# Side-chain swaps in a minibinder against a Nocardiaceae thioesterase domain-containing protein

The target is a thioesterase domain-containing protein from Nocardiaceae: MGQSERVLMSLRALRQMAPWRAGRGPVRADTTVTWFRVAPSDLDVLLHMNNGRYLSILDAGRVDMFVRGGLWTALRREGWHPVVAAQSITYIASLTFWTRFSVTTRLLGFDTKNAYLEQTFDAGGRICASAVVALRILDGEGRSVPSARVRDLFDPAAVPALVDDRDIPLGRRTQHDVVTTFDGP

The starting 63-residue minibinder is: LKLKDFERLNKPLVSHSRDPDGDPYTLTVFIAKDPDGDPYTIIIIDPPDDPDGDYFVVFIKLQ

Backbone model:
């Protein structure tokens, strides 16, 4: 019974395995630290970090945050899914000398359409890369879910802040272009 | 699309985490191409000691 071909059933099983799968647990998006350890035999992974790998690790950090806070299950229950509307990454220092690094993911808040997250790579006690990510939540028909409805999923004591997209530096121009592309048929 | 249809492009990285109940799980992340050559982040969420061996796969298109 436990086979890779049960992927869709496995997503339903995740919904059933945690308190949030009953739709009664609080949803939170607390700052999350996701640790990755690289075995000595695999240190070449860090030597060959390219842009795509950085982005994929950022994706994992966001999934970790969503699972830990119950948001992943709540979105799946609604038939909603997140997409990256825009992202920007700044490379500060190399990860090549570390066998362990982390990604910290912090939810900055919502404007009317997007969630904004800050993510940082940290190794050896320093920030090695920093990113800002705009996520859009889509329904099962690919339409944008208003952020107010997404915010309604949250524990009332932990509702994410509203932010002005003009205060998110690089994402304003990029988000506009990407939003137009994603919204267009 | 099923996981078997993707061609893995890099070595996986693994992280250990805990769900809201405090139960452990692992995340395995790598990049793969679908049959059309489009790149994805693949994330496998694997709770340990599942008697059915179930795991969950998340597909995130990179571009």
């Amino acid at each position: 019974m436990g086979q890779s071909e049960r992927v869709l059933m496995s997503l339903r099983a995740l919904r059933q395995m945690a308190p949030w799968r009953a739709g009664r647990g609080p949803v939170r998006a607390d700052t999350t630290v996701t640790w990755f350890r690289v075995a000595p035999s695999d240190l070449d992974v860090l030597l060959h970090m390219n842009n795509g790998r950085y982005l994929s690790i950022l994706d994992a950090g966001r999934v970790d945050m969503f699972v830990r806070g119950g948001l992943w299950t709540a979105l799946r229950r609604e038939g909603w899914h997140p997409v990256v509307a825009a992202q920007s990454i700044t490379y500060i220092a190399s990860l090549t000398f570390w066998t362990r690094f982390s990604v910290t993911t912090r939810l900055l808040g919502f404007d009317t359409k997007n969630a904004y997250l800050e993510q940082t790579f940290d190794a050896g006690g320093r920030i090695c890369a920093s990113a800002v990510v705009a996520l859009r939540i889509l329904d099962g028909e690919g339409r944008s879910v208003p952020s107010a409805r997404v915010r309604d999923l949250f524990d009332p004591a932990a509702v994410p802040a509203l932010v002005d997209d003009r205060d998110i530096p690089l994402g304003r121009r990029t988000q506009h272009d990407v939003v137009t592309t994603f919204d267009g048929p | 699309l099923k996981l078997k249809d993707f061609e893995r492009l890099n070595k996986p990285l693994v992280s250990h985490s805990r769900d809201p109940d405090g139960d452990p799980y692992t995340l395995t992340v790598f990049i793969a191409k679908d049959p059309d050559g489009d790149p994805y982040t693949i994330i496998i969420i694997d709770p340990p000691d599942d008697p059915d061996g179930d795991y969950f796969v998340v597909f995130i298109k990179l571009q």

Every structure and every effect of a sequence change described here is a computational prediction, not a measurement.

## S15Y, Y25R and P47M

Are S15Y, Y25R and P47M together predicted to hurt binding?

Result: No, they are essentially neutral. Binder Ser15 hydrogen-bonds to the target's Trp35 backbone, and binder Tyr25 to target Asp64. The variant docks differently, with Tyr15 bonding to target Arg62 and Arg25 forming a salt bridge with target Asp59. Met47 lacks the proline's contact with target Met17. The new contacts may offset the old. The starting design remains the template, the best design so far, on which each variant is built.

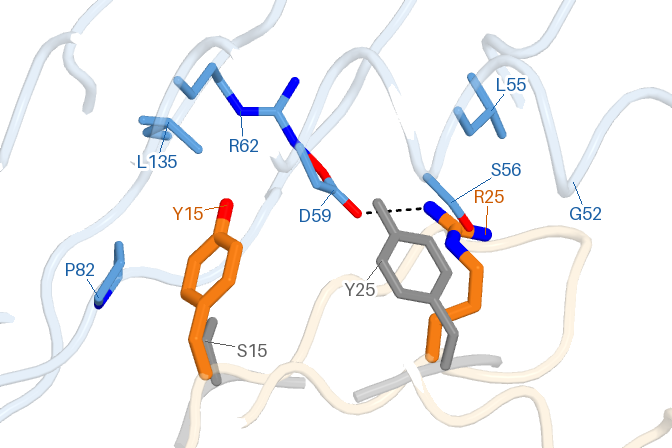
S15Y and Y25R near target Asp59 and Arg62, with the old binder laid onto the new pose, old side chains gray, new ones orange and target residues blue. Here and below, any dashes link polar atoms that lie close in one sampled model; the description keeps to bonds found in a majority of the models.

## V14I, F56Y and F59L

Would V14I, F56Y and F59L be worth keeping for binding purposes?

Result: Not especially; predicted binding barely changes. On the binder's fourth strand, Tyr56 keeps phenylalanine's contacts with target Ala13 and Met17 and adds Leu14 and Trp20. Binder Ile14 and Leu59 only graze the target. These conservative swaps are not carried forward.

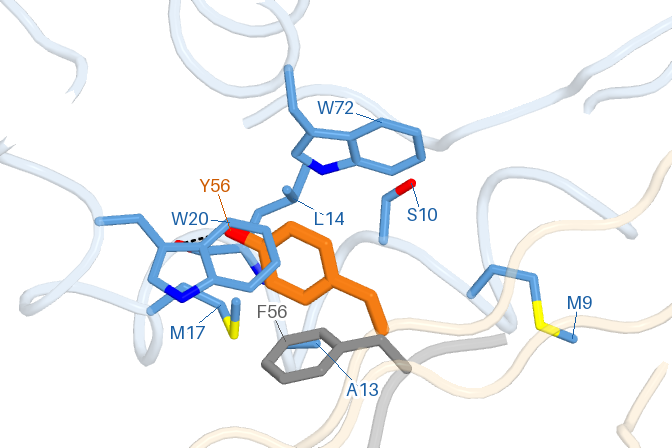
F56Y among target Ala13, Leu14, Met17 and Trp20.

## P20A

Does the P20A variant lose or gain predicted affinity relative to the template?

Result: It gains predicted affinity and becomes the template. The binder's loop residue Pro20 rests against target Arg68; in a shifted pose, Ala20 lightly brushes target Ala22, Gly23 and Val67 through Gly70. Removing proline frees a backbone NH and relaxes the loop's geometry, which may matter more than the side-chain contacts.

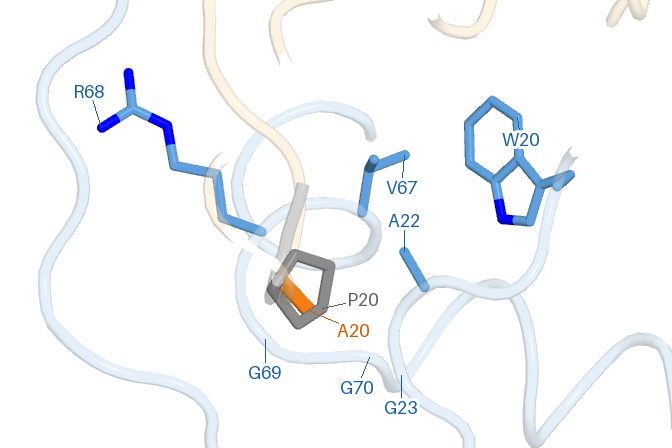
P20A beside target Ala22, Gly23, Val67 and Arg68.

## L1M and D21R

What is the likely effect of L1M with D21R?

Result: Likely no real change in predicted binding, so the template stays. Binder Met1 just reaches target Leu8. The binder's loop residue Asp21 lies against target Ala22, whereas its arginine replacement sits near the target's own Arg21. The pose shifts, but these neighboring positive charges carry no evident net cost.

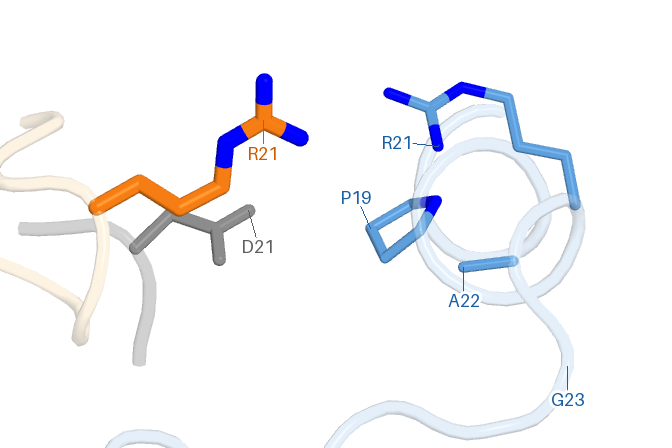
D21R near target Pro19, Arg21 and Ala22.

## T41V and Q63R

Should the variant with T41V and Q63R be considered a downgrade from the template?

Result: Yes, a predicted downgrade. On the binder's third strand, Thr41 touches target Ser56 and hydrogen-bonds to target Asp59. Valine is similar in shape but has no hydroxyl, and keeps only the Ser56 contact as the pose shifts. Binder residue 63 makes no lasting contact in either form, so the missing hydroxyl is the likelier cause, though it is not tested alone.

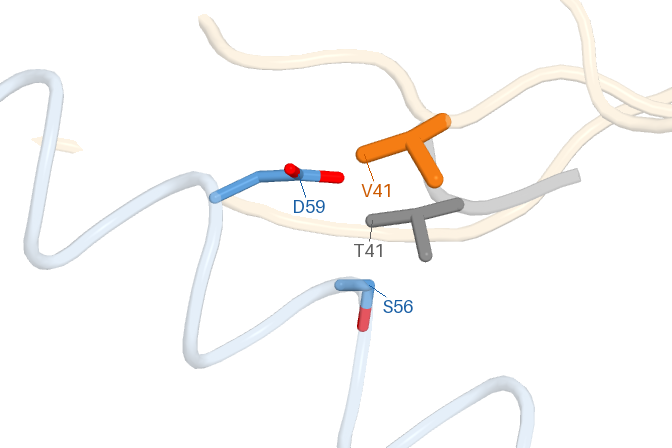
T41V beside target Ser56 and Asp59.

## S17Y

Is S17Y expected to hurt binding to the target?

Result: Yes, predicted binding suffers badly. Ser17, on the binder's first strand, hydrogen-bonds to target Asp64 and Arg68. With tyrosine there, the binder cannot be placed reliably, so its new contacts are unknown. The ring is probably too bulky for a polar site that suits a small hydroxyl.

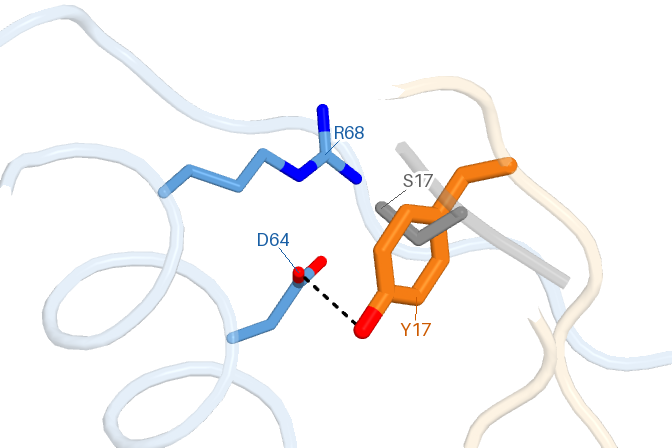
S17Y with target Asp64 and Arg68.

## K2D

If K2D were adopted, would it be worth keeping?

Result: Not especially; computed binding hardly moves, and the template stays. Neither lysine nor aspartate at this N-terminal binder position holds on to the target, which may be why reversing the charge is tolerated.

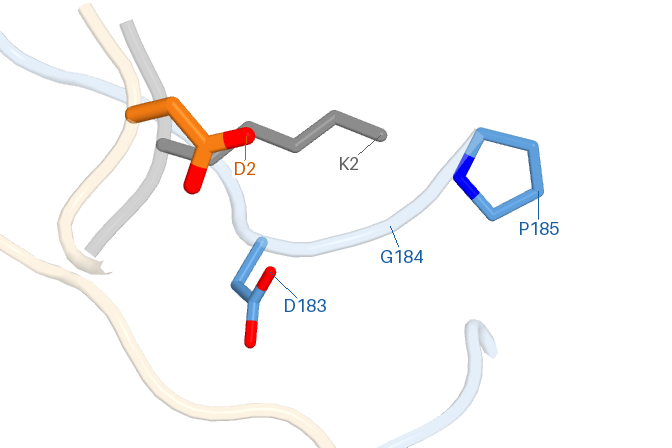
K2D with target Asp183, Gly184 and Pro185.

## L27V, V29M and F56M

Does the variant with L27V, V29M and F56M lose or gain modelled affinity?

Result: It loses a great deal of modelled affinity. On the binder's second strand, Val27 still meets target Asp64, but Met29 trades valine's contact with target Phe36 for Ile57. Binder Met56 keeps target Trp20, leaves Arg76 and reaches Met17 and Trp72. The pose shifts, and binder Lys11 loses its backbone hydrogen bond to target Arg53. Reshaping the sheet's hydrophobic face may spoil its fit, but no single swap can be blamed.

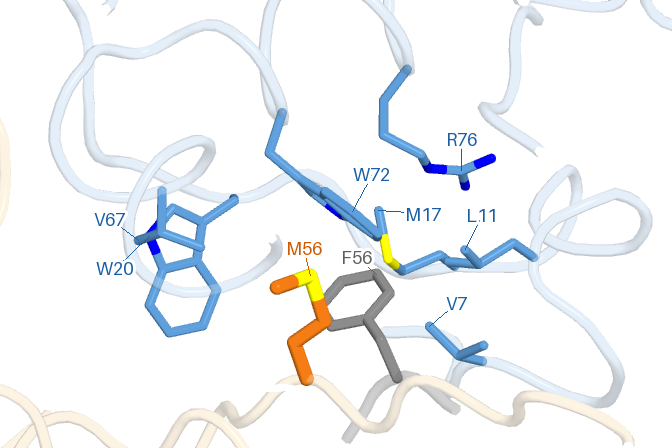
F56M among target Met17, Trp20, Trp72 and Arg76.

## K61H

What is the likely effect of K61H?

Result: Likely a large loss in predicted binding. Lys61, on the binder's fourth strand, only skims target His176 and Asp177, and histidine skims target Arg6, Val7 and Leu8 instead. These faint contacts do not explain the drop. It may reflect the shifted pose, which separates binder Leu13 from target Phe36 and Val45.

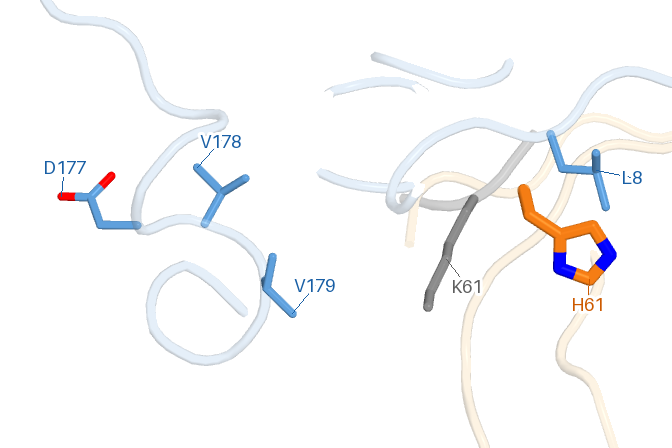
K61H near target Leu8, Asp177 and Val178.

## D23R and F56D

Is the variant with D23R and F56D a downgrade from the template?

Result: No, a predicted upgrade, and both swaps enter the template. Binder Phe56 lies against target Trp20 and Arg76. In a shifted pose, Asp56 accepts a hydrogen bond from target Trp72 and forms a salt bridge with Arg76. A carboxylate complements both an indole NH and a positive guanidinium group. Binder Arg23 only brushes target Arg21, where aspartate had no stable contact, so position 56 seems the likelier source, though neither swap is isolated.

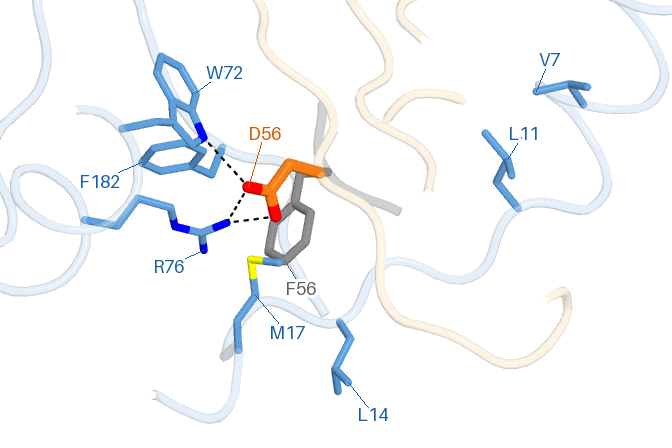
F56D with target Met17, Trp72 and Arg76.

## Y25W, D54M and Y55K

Are Y25W, D54M and Y55K predicted to hurt binding?

Result: Yes, modelled binding suffers. Binder Trp25 spreads across target Trp20, Asp64, Val67 and Arg68 but lacks tyrosine's hydrogen bond to Asp64. In the binder's loop, residue 54 remains marginal, and Lys55 loses tyrosine's faint contact with target Leu14. Broader packing may not repay the lost bond, although the loop also becomes more positive.

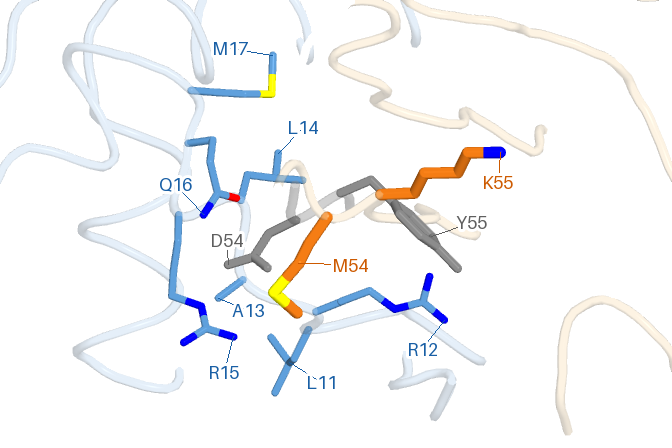
D54M and Y55K near target Ala13, Leu14, Gln16 and Met17.

## L1M, N10S and I60T

Would L1M, N10S and I60T be worth keeping for binding purposes?

Result: Yes, predicted binding improves, and all three join the template. Binder Ser10 hydrogen-bonds to target Arg53, which asparagine merely touches. Likewise, binder Thr60 hydrogen-bonds to target Asp59, where isoleucine sets a hydrocarbon against the charge. Binder residue 1 goes from touching target Thr181 to grazing Phe182. The pose shifts, and binder Thr41 moves its hydrogen bond from target Asp59 to Ser56. Giving charged target residues polar partners plausibly helps, but the credit belongs to the group.

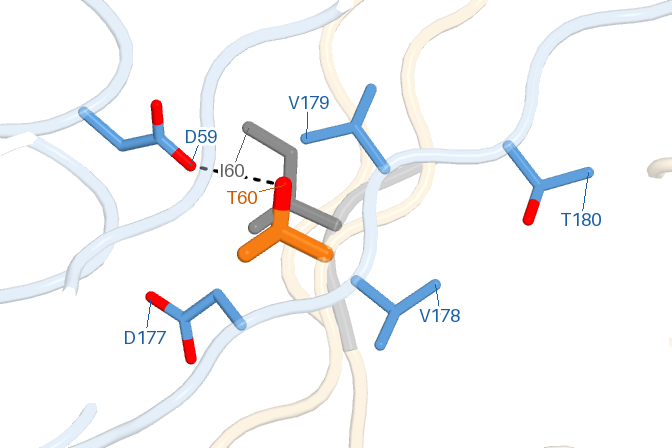
I60T beside target Asp59, Val178 and Val179.

## L3R

Does the L3R variant lose or gain predicted affinity?

Result: It loses predicted affinity sharply. Neither side chain at this N-terminal binder position makes a lasting target contact, so local contacts offer no explanation. The effect may be indirect: the pose shifts, and binder Ser10 and Lys11 both lose hydrogen bonds to target Arg53.

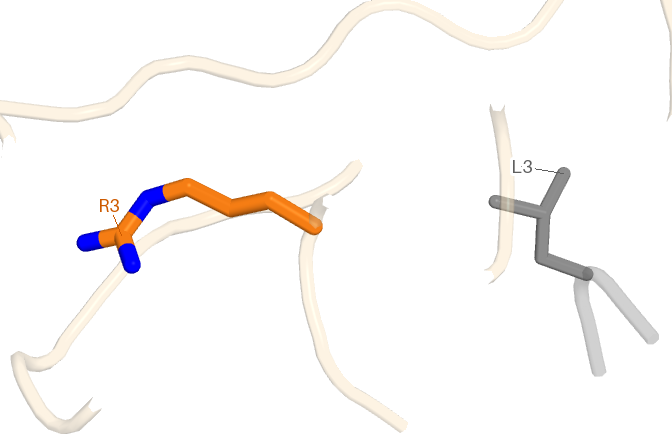
L3R with the old binder laid onto the new pose and no target residue close enough to draw.

## D19E

What is the likely effect of D19E?

Result: Likely a large loss in computed binding. Asp19, on the binder's first strand, touches target Ala22. The longer glutamate reaches target Val67 and forms a salt bridge with target Arg24. However, the pose shifts, and the backbone hydrogen bond between binder Ala20 and target Val67 disappears. The new salt bridge may come at the expense of a well-seated loop.

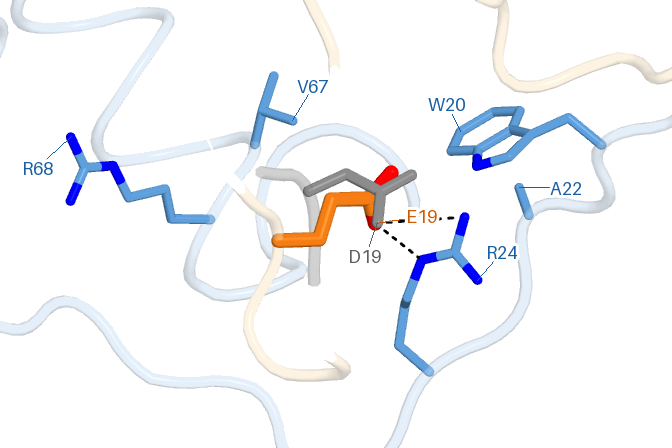
D19E among target Ala22, Arg24 and Val67.

## D56V and T60V

Should the variant with D56V and T60V count as a downgrade?

Result: Yes, a large predicted downgrade. Binder Val56 gives up aspartate's bonds to target Trp72 and Arg76 and scarcely reaches Leu14. Binder Val60 still touches target Asp59 but cannot hydrogen-bond to it. Together, the swaps suggest that this face of the fourth strand benefits from polar groups.

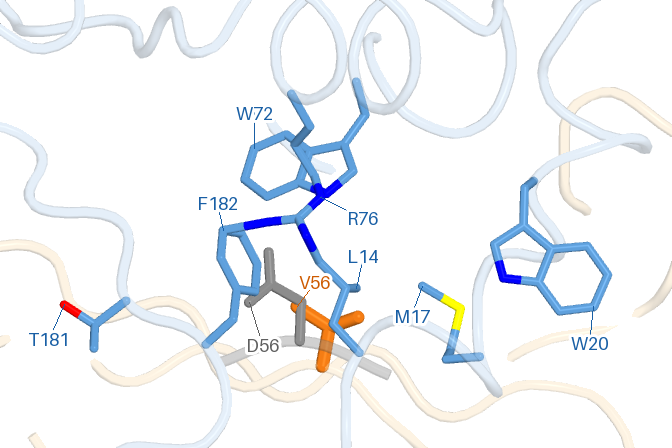
D56V with target Leu14, Trp72 and Arg76.

## D56F and T60I

Are D56F and T60I expected to hurt binding?

Result: Yes, predicted binding suffers. Both swaps restore starting residues: binder Phe56 lies against target Trp72 and Arg76, and binder Ile60 against target Asp59 and Val178. The polar bonds are again missing. The loss is milder than with the valines, perhaps because larger side chains recover some packing.

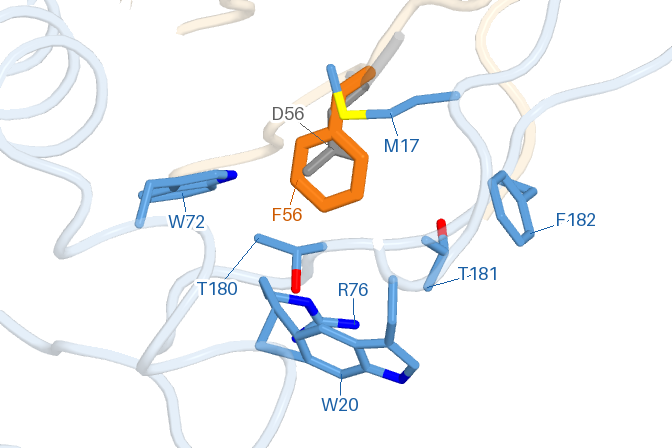
D56F beside target Trp20, Trp72 and Arg76.

## K11R, L13I and S17N

If K11R, L13I and S17N were adopted, would they be worth keeping?

Result: No, predicted binding declines steeply. Binder Arg11 keeps lysine's salt bridge with target Asp42 and bonds to the Ser41 backbone, but loses Asp44 and Val45. Binder Ile13 retains target Phe36, Arg53 and Ile57 but misses Phe101. Binder Asn17 hydrogen-bonds to target Arg68 but no longer to Asp64. Each seemingly conservative swap drops an interaction, and their shares of the loss cannot be separated.

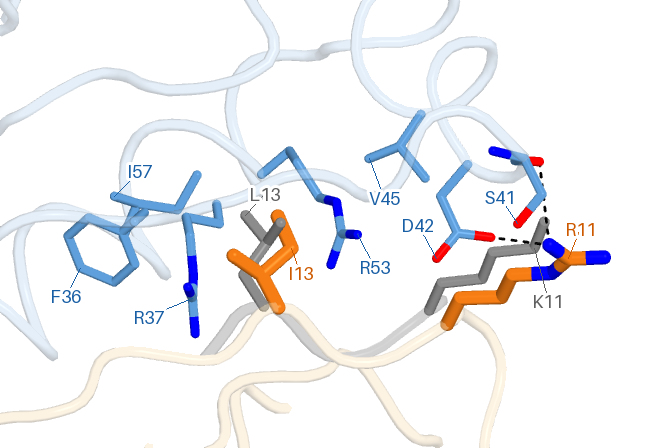
K11R and L13I near target Phe36, Ser41, Asp42 and Arg53.

## The final design

The best design carries L1M, N10S, P20A, D23R, F56D and I60T, and is predicted to bind far better than the start, with a confidently modelled interface.

Its sequence is: MKLKDFERLSKPLVSHSRDADGRPYTLTVFIAKDPDGDPYTIIIIDPPDDPDGDYDVVFTKLQ

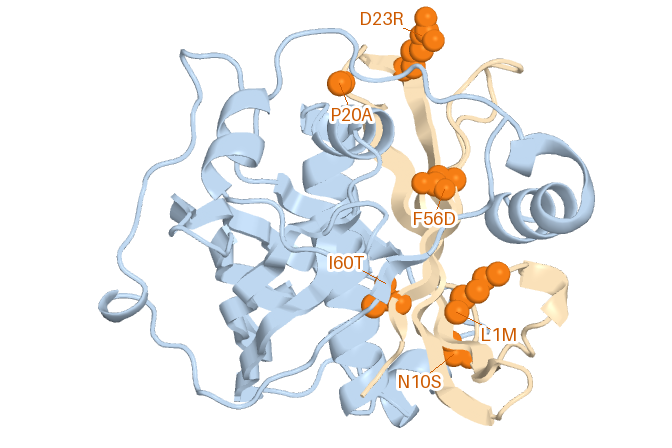
The whole final complex, with the target pale blue, the binder pale orange and side chains that differ from the start as orange spheres.

## What this target wants from a binder

The predictions favor a sheet with a hydrophobic center and well-matched polar edges. Binder Leu13, Leu27, Val29, Ile43 and Ile45 cover target Phe36 and the helix bearing Ile57, Ala60, Val63 and Val67. Variants that reshape positions 13, 27 or 29 fare poorly, though always alongside other swaps.

Around that center, the favored binder has a lysine at 11 for target Asp42 and Asp44, a small serine at 17 for target Asp64 and Arg68, and a tyrosine at 25 for the same Asp64. Small hydroxyl side chains at binder positions 10, 41 and 60 serve target Arg53, Ser56 and Asp59, respectively. An aspartate at binder position 56 suits target Trp72 and Arg76, and alanine is preferred to proline at 20, where the backbone bonds to target Val67.

The predictions disfavor bulk at binder position 17, a longer acid at 19, and variants that trade polar bonds at 41, 56 or 60 for hydrophobic contact. They also disfavor L3R and K61H, so a position with little target contact is not necessarily free to change.